# Side-chain swaps in a nanobody against a bacterial condensation domain-containing protein

The target was a bacterial condensation domain-containing protein, of which this sequence may be a single domain. The site combined its N-terminal segment with neighbouring helices, loops and strands, offering a largely hydrophobic surface.

Target sequence: MAAVPSLTVLVYTKDNQPVAHCLEMDFMTTGCSRDRVVADLFETIRDEVQRAVAKNALGRLYRPAPEQYWQRLAEADPLGGNQIPLPPAPAAALHAGEIDVKQFACAD

Starting nanobody (VHH): QLQLVESGGGLVQAGGSMRLSCAASGSISYYPMGWHRQAPGKQRELVAAIGIGTTGYDDSVKGRFTISRDNTKNTVYLQMNSLKVEDTAVYYCARSDDIFFTGVYWGQGTQVTVSS

All structures here were modelled, and every effect on binding came from a computed interface score rather than an experiment. Numbering is sequential along each chain and follows no antibody scheme.

In the starting model, the binder's Leu46, Ala49 and Thr54 lay along target residues Ala3 to Ser6. CDR1 met target Tyr62 and Glu67, Ile52 of CDR2 rested against target Pro64 and Trp70, and CDR3 covered a patch around target Leu58.

## 1. Phenylalanine 100 to tryptophan

Swapping phenylalanine 100 to tryptophan in CDR3 gave a better predicted binder, which became the current lead. The indole kept the contacts with target Met25, Val49, Leu58 and Leu94 but not with the target's Ile99, while the binder's own Ile99 left target Pro5. The larger ring probably filled this hydrophobic patch more fully.

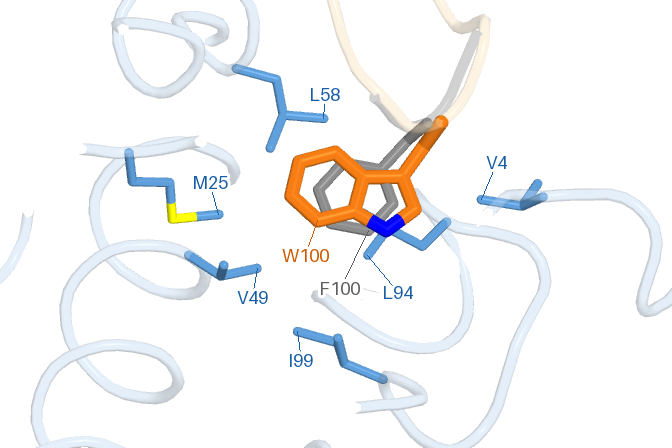
Phenylalanine 100 (gray) to tryptophan (orange), with target residues including Met25, Val49, Leu58 and Leu94 in blue. Throughout, dashed lines are the polar contacts of just the one model drawn; the text counts only contacts that most of the models share.

## 2. Glycine 53 to aspartate

Glycine 53 to aspartate, in CDR2, was far inferior by the score. The glycine had only grazed target Trp70, and the variant could not be placed reliably on the target. A carboxylate may have been costly to desolvate beside that aromatic ring.

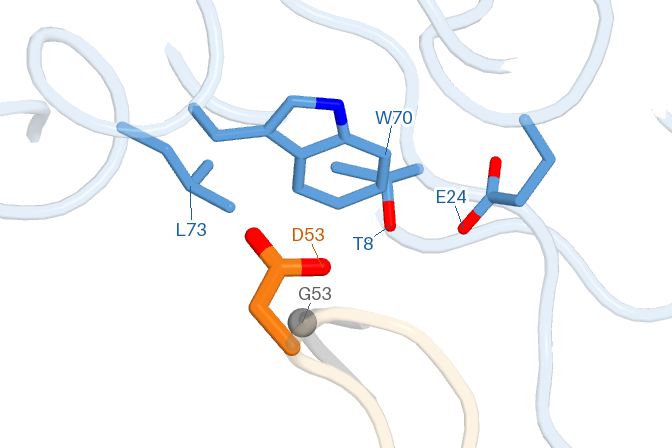
Glycine 53 to aspartate, with the variant laid onto the earlier pose near target Glu24, Trp70 and Leu73.

## 3. Isoleucine 99 to arginine

Changing the binder's isoleucine 99 to arginine produced a much poorer predicted binder. This CDR3 residue had nestled against target Leu7 and Tyr62, whereas arginine yielded no dependable complex. A long, charged side chain presumably suited those nonpolar surfaces badly.

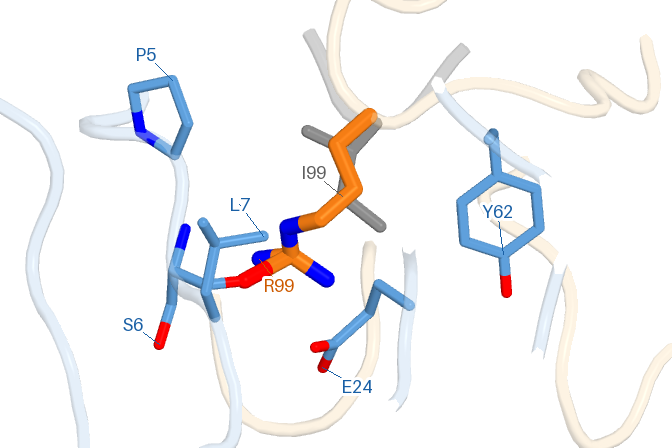
Isoleucine 99 to arginine, beside target Pro5, Leu7, Glu24 and Tyr62.

## 4. Glycine 53 to phenylalanine

With glycine 53 changed to phenylalanine, the design was far inferior to the current lead by the score. Where glycine had skimmed target Trp70, the ring reached target Leu73, but binder Trp100 lost its contact with target Val49. Accommodating so much bulk may have shifted the binder at the expense of CDR3.

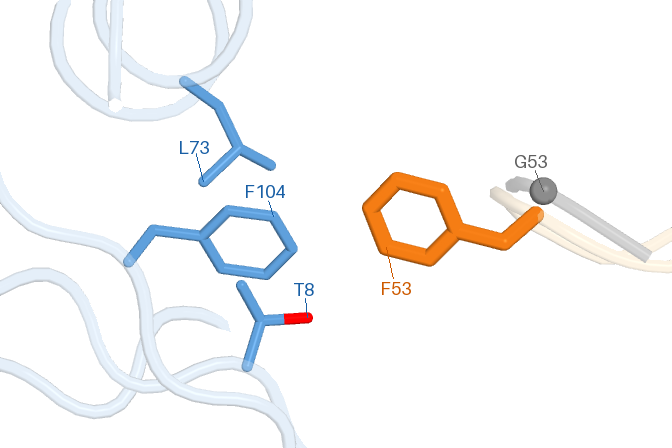
Glycine 53 to phenylalanine, with the old binder laid onto the new pose near target Thr8, Leu73 and Phe104.

## 5. Threonine 55 to tryptophan

Threonine 55 to tryptophan, in CDR2, left predicted binding about the same and was not kept. Threonine had hardly reached target Pro5. Tryptophan lay against target Pro5, Glu24 and Tyr62, hydrogen-bonded to Glu24 and paired its backbone with that of target Ser6. Binder Leu46 also gained a backbone hydrogen bond to target Ala3, while binder Ala49 came away from Pro5. That loss may have helped cancel the gains.

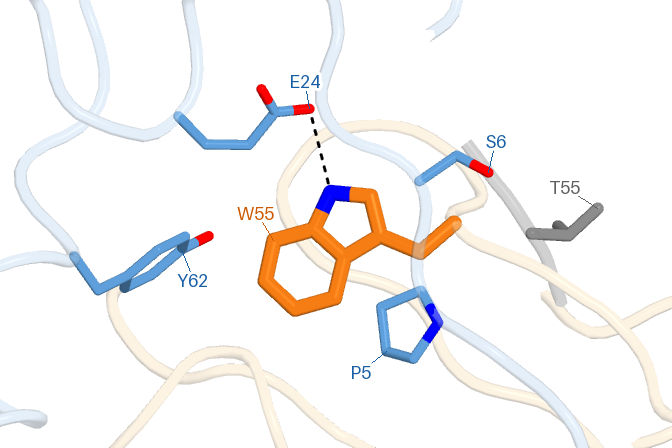
Threonine 55 to tryptophan, among target Pro5, Ser6, Glu24 and Tyr62.

## 6. Threonine 55 to serine

The swap of threonine 55 to serine was roughly level by the score, so threonine stayed. Both residues made only glancing contact with target Pro5, suggesting that the threonine methyl contributed little.

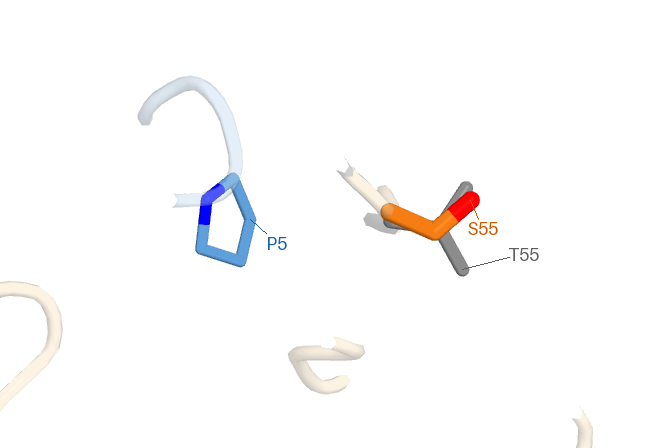
Threonine 55 to serine, next to target Pro5.

## 7. Glycine 56 to leucine

A much poorer predicted binder came from changing glycine 56 to leucine. This CDR2 glycine had lain lightly along target Ala2 to Pro5, and with leucine the binding mode became uncertain. The target's N-terminal segment probably ran too close to admit a large side chain.

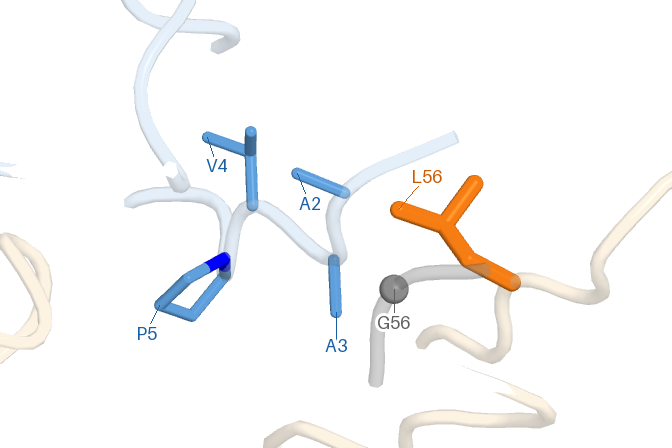
Glycine 56 to leucine, alongside target Ala2, Ala3, Val4 and Pro5.

## 8. Glycine 56 to alanine

Glycine 56 to alanine was inferior by the score. The new methyl met target Ala3 and Val4, while binder Tyr30 gained contact with target Pro64 and binder Ile99 with target Pro5. These gains did not explain the decline; even a methyl may have crowded the segment or strained a backbone suited to glycine.

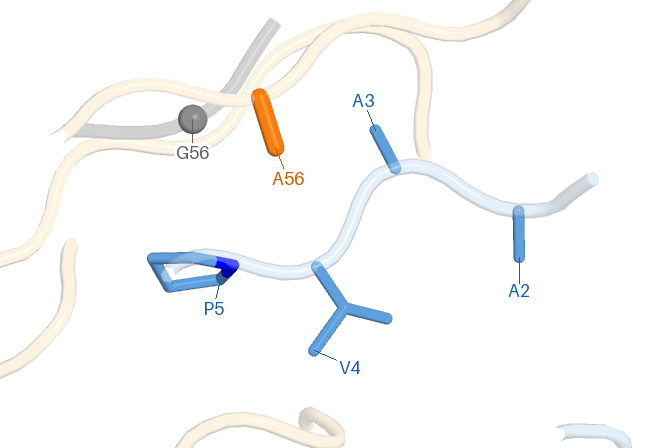
Glycine 56 to alanine, facing target Ala2 through Pro5.

## 9. Glycine 53 to valine

Changing glycine 53 to valine proved superior by the score, and Val53 joined Trp100 in the current lead. A marginal approach to target Trp70 became full contact with both Trp70 and Leu73. A compact hydrophobic group apparently fitted this helical surface, without the charge of aspartate or the bulk of phenylalanine.

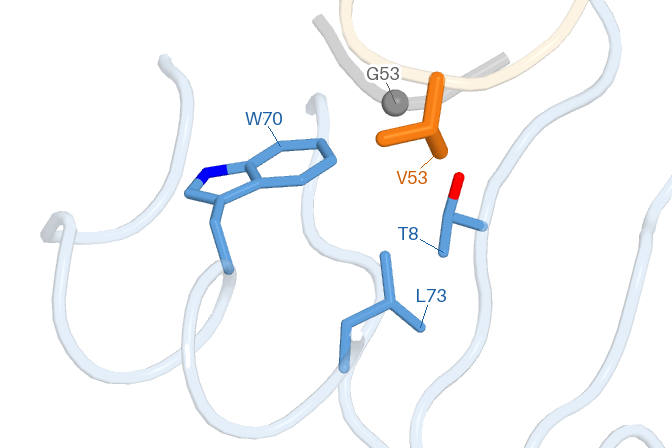
Glycine 53 to valine, with target Thr8, Trp70 and Leu73.

## 10. Aspartate 98 to glutamine

In CDR3, aspartate 98 to glutamine made a far poorer predicted binder. In the current lead the aspartate only brushed target Gly59 and Tyr62, and the variant had no trustworthy placement. Such light contacts could not account for so large a drop.

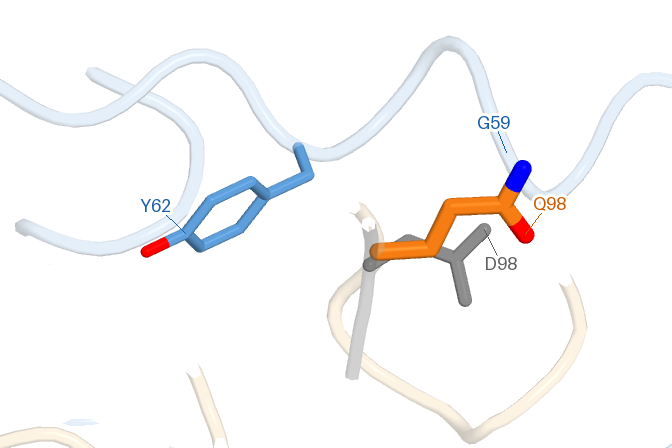
Aspartate 98 to glutamine, near target Gly59 and Tyr62.

## 11. Aspartate 98 to phenylalanine

Aspartate 98 to phenylalanine was likewise far inferior by the score. The slight contacts with target Gly59 and Tyr62 again gave way to an uncertain complex. Since both a polar and an aromatic replacement fared badly, aspartate's small size or charge may have helped shape CDR3.

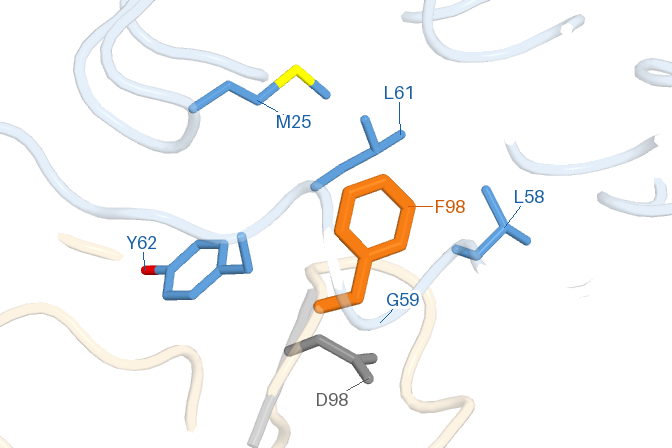
Aspartate 98 to phenylalanine, with target Leu58, Gly59, Leu61 and Tyr62.

## 12. Isoleucine 50 to asparagine

Swapping isoleucine 50 to asparagine in CDR2 yielded a much poorer predicted binder. Either residue scarcely reached target Pro5, so the interface offered no explanation. Isoleucine may instead have supported the loop through hydrophobic packing within the nanobody.

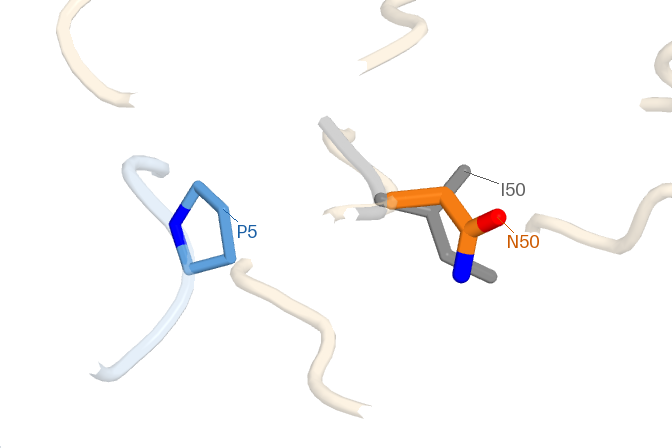
Isoleucine 50 to asparagine, near target Pro5.

## 13. Proline 32 to serine

By the score, proline 32 to serine in CDR1 was far inferior. The proline had rested against target Tyr62, whereas serine made only faint contact with that residue and target Pro5. The swap probably removed both a favorable ring-to-ring contact and some loop rigidity.

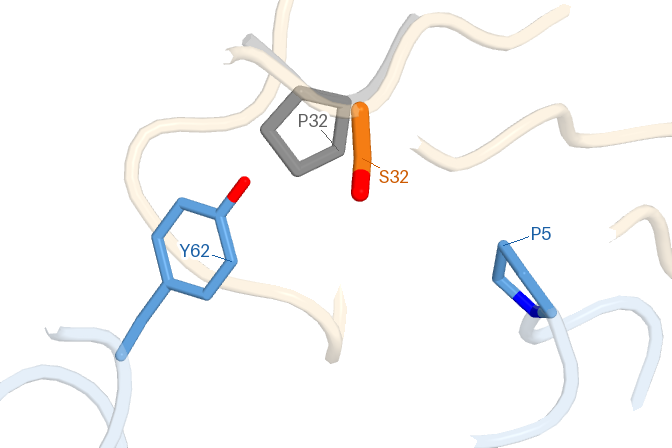
Proline 32 to serine, beside target Pro5 and Tyr62.

## 14. Isoleucine 50 to leucine

Isoleucine 50 to leucine gave a poorer predicted binder. Contact with target Pro5 remained marginal, but binder Tyr30 lost its backbone hydrogen bond to target Tyr62, even as binder Ile52 gained contact with Tyr62 and binder Ile99 with target Val4. Leucine cost less than asparagine, suggesting that both hydrophobicity and exact shape mattered here.

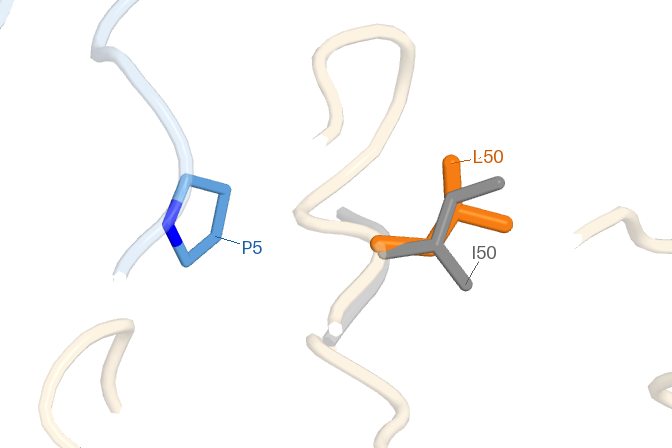
Isoleucine 50 to leucine, shown with target Pro5.

## 15. Alanine 49 to glycine

The CDR2 swap of alanine 49 to glycine was far inferior by the score. The alanine had sat against target Pro5, and without its methyl no reliable arrangement emerged. Glycine may have left a gap while also loosening the backbone.

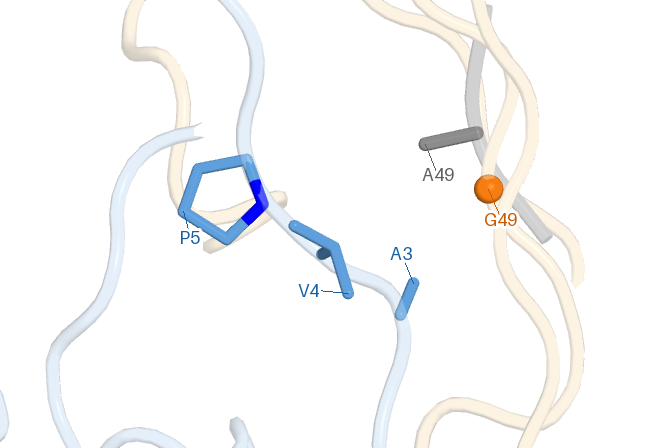
Alanine 49 to glycine, opposite target Ala3, Val4 and Pro5.

## 16. Glycine 56 to tyrosine

Changing glycine 56 to tyrosine resulted in a much poorer predicted binder. Tyrosine pressed against target Ala3 and Val4, which glycine had merely skirted, and binder Tyr30 gained contact with target Glu67. As with leucine, crowding of the N-terminal segment seemed the likely cost.

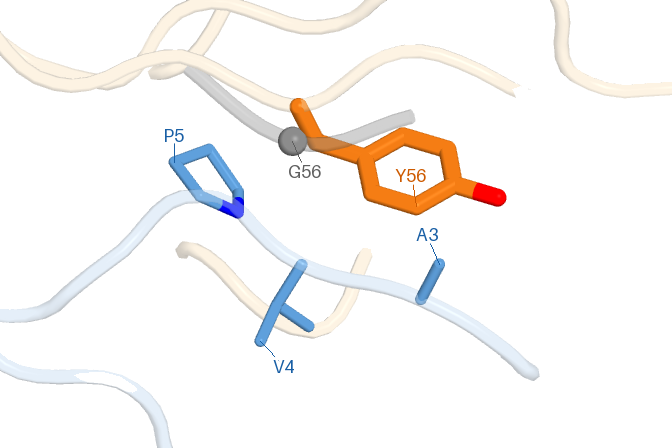
Glycine 56 to tyrosine, alongside target Ala3, Val4 and Pro5.

## 17. Glycine 51 to tyrosine

Glycine 51 to tyrosine, also in CDR2, came out inferior by the score. A faint contact with target Pro5 grew into packing against target Pro5, Glu24 and Tyr62, and binder Ile99 reached target Met25. However, binder Val53 left target Leu73, and binder Thr54 lost both its packing and its hydrogen bond with target Ser6. The ring seemed to have levered its neighbours away.

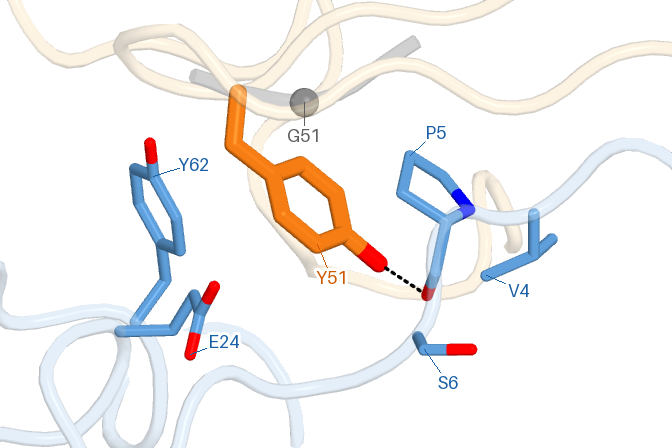
Glycine 51 to tyrosine, among target Pro5, Ser6, Glu24 and Tyr62.

## 18. Glycine 56 to asparagine

With glycine 56 swapped to asparagine, the nanobody was a poorer predicted binder. Glycine's light touch became firmer contact with target Ala3 and Val4, plus a hydrogen bond to the Val4 backbone. That bond may have partly offset the crowding, as the penalty was milder than for leucine or tyrosine.

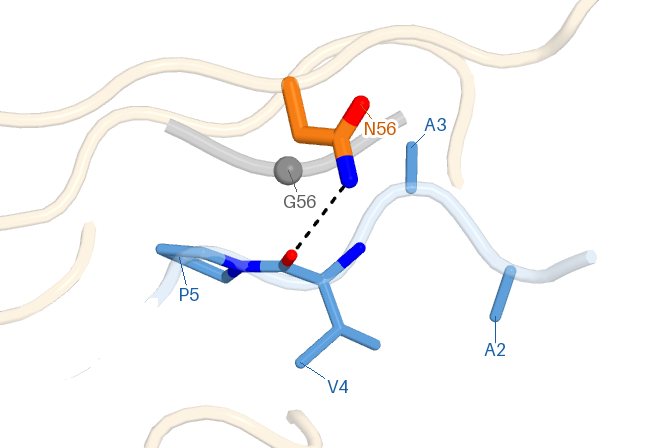
Glycine 56 to asparagine, next to target Ala2, Ala3, Val4 and Pro5.

## 19. Tyrosine 30 to glycine

Tyrosine 30 to glycine in CDR1 made a better predicted binder and was kept. The ring's contact with target Trp70 disappeared, but the backbone hydrogen bond to target Tyr62 survived, and binder Ile99 gained contact with target Glu24. The contacts did not clearly explain the gain; a smaller, more flexible residue may have let the loops settle better.

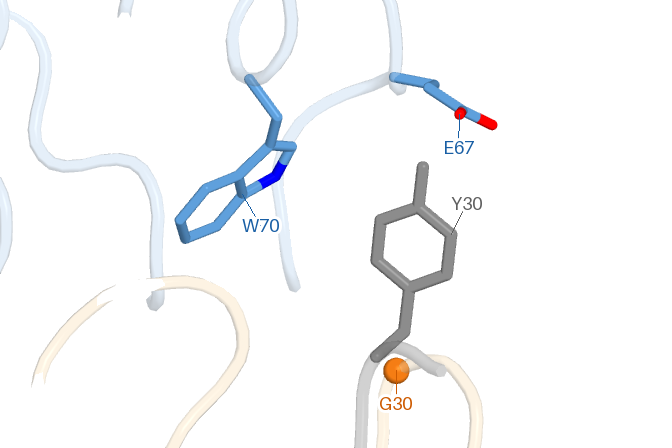
Tyrosine 30 to glycine, near target Glu67 and Trp70.

## The final design

The best design carried phenylalanine 100 to tryptophan, glycine 53 to valine and tyrosine 30 to glycine. It was a far better predicted binder than the start, and its interface was modelled with confidence.

Final sequence: QLQLVESGGGLVQAGGSMRLSCAASGSISGYPMGWHRQAPGKQRELVAAIGIVTTGYDDSVKGRFTISRDNTKNTVYLQMNSLKVEDTAVYYCARSDDIWFTGVYWGQGTQVTVSS

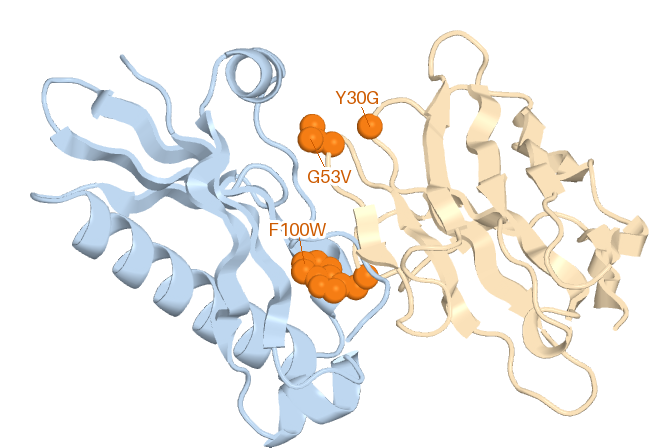
The whole final complex, with the target pale blue, the binder pale orange and the side chains that differ from the start as orange spheres.

## What this target wants from a binder

The predictions favored hydrophobic side chains sized to each part of the site. In CDR3, that meant a large aromatic, Trp100, against target Met25, Leu58, Leu61 and Leu94, with binder Ile99 against target Pro5 and Tyr62. In CDR2, it meant a compact Val53 on target Trp70 and Leu73, beside binder Ile52. CDR1 held target Tyr62 through the Pro32 ring and the backbone of position 30, where glycine was preferred to tyrosine.

Along the target's N-terminal segment, the predictions favored small binder residues, namely Ala49, Gly51 and Gly56, with Thr54 hydrogen-bonded to the backbone of target Ser6. Binder Ile50 and Asp98 were best retained despite their modest contacts, while position 55 tolerated both serine and tryptophan.

The swaps to avoid, by these predictions, were charge at binder position 53 or 99, an aromatic ring at 51 or 53, loss of the methyl at 49, and every side chain tried at 56. Added contacts alone were a poor guide, since several variants gained them and still fell behind.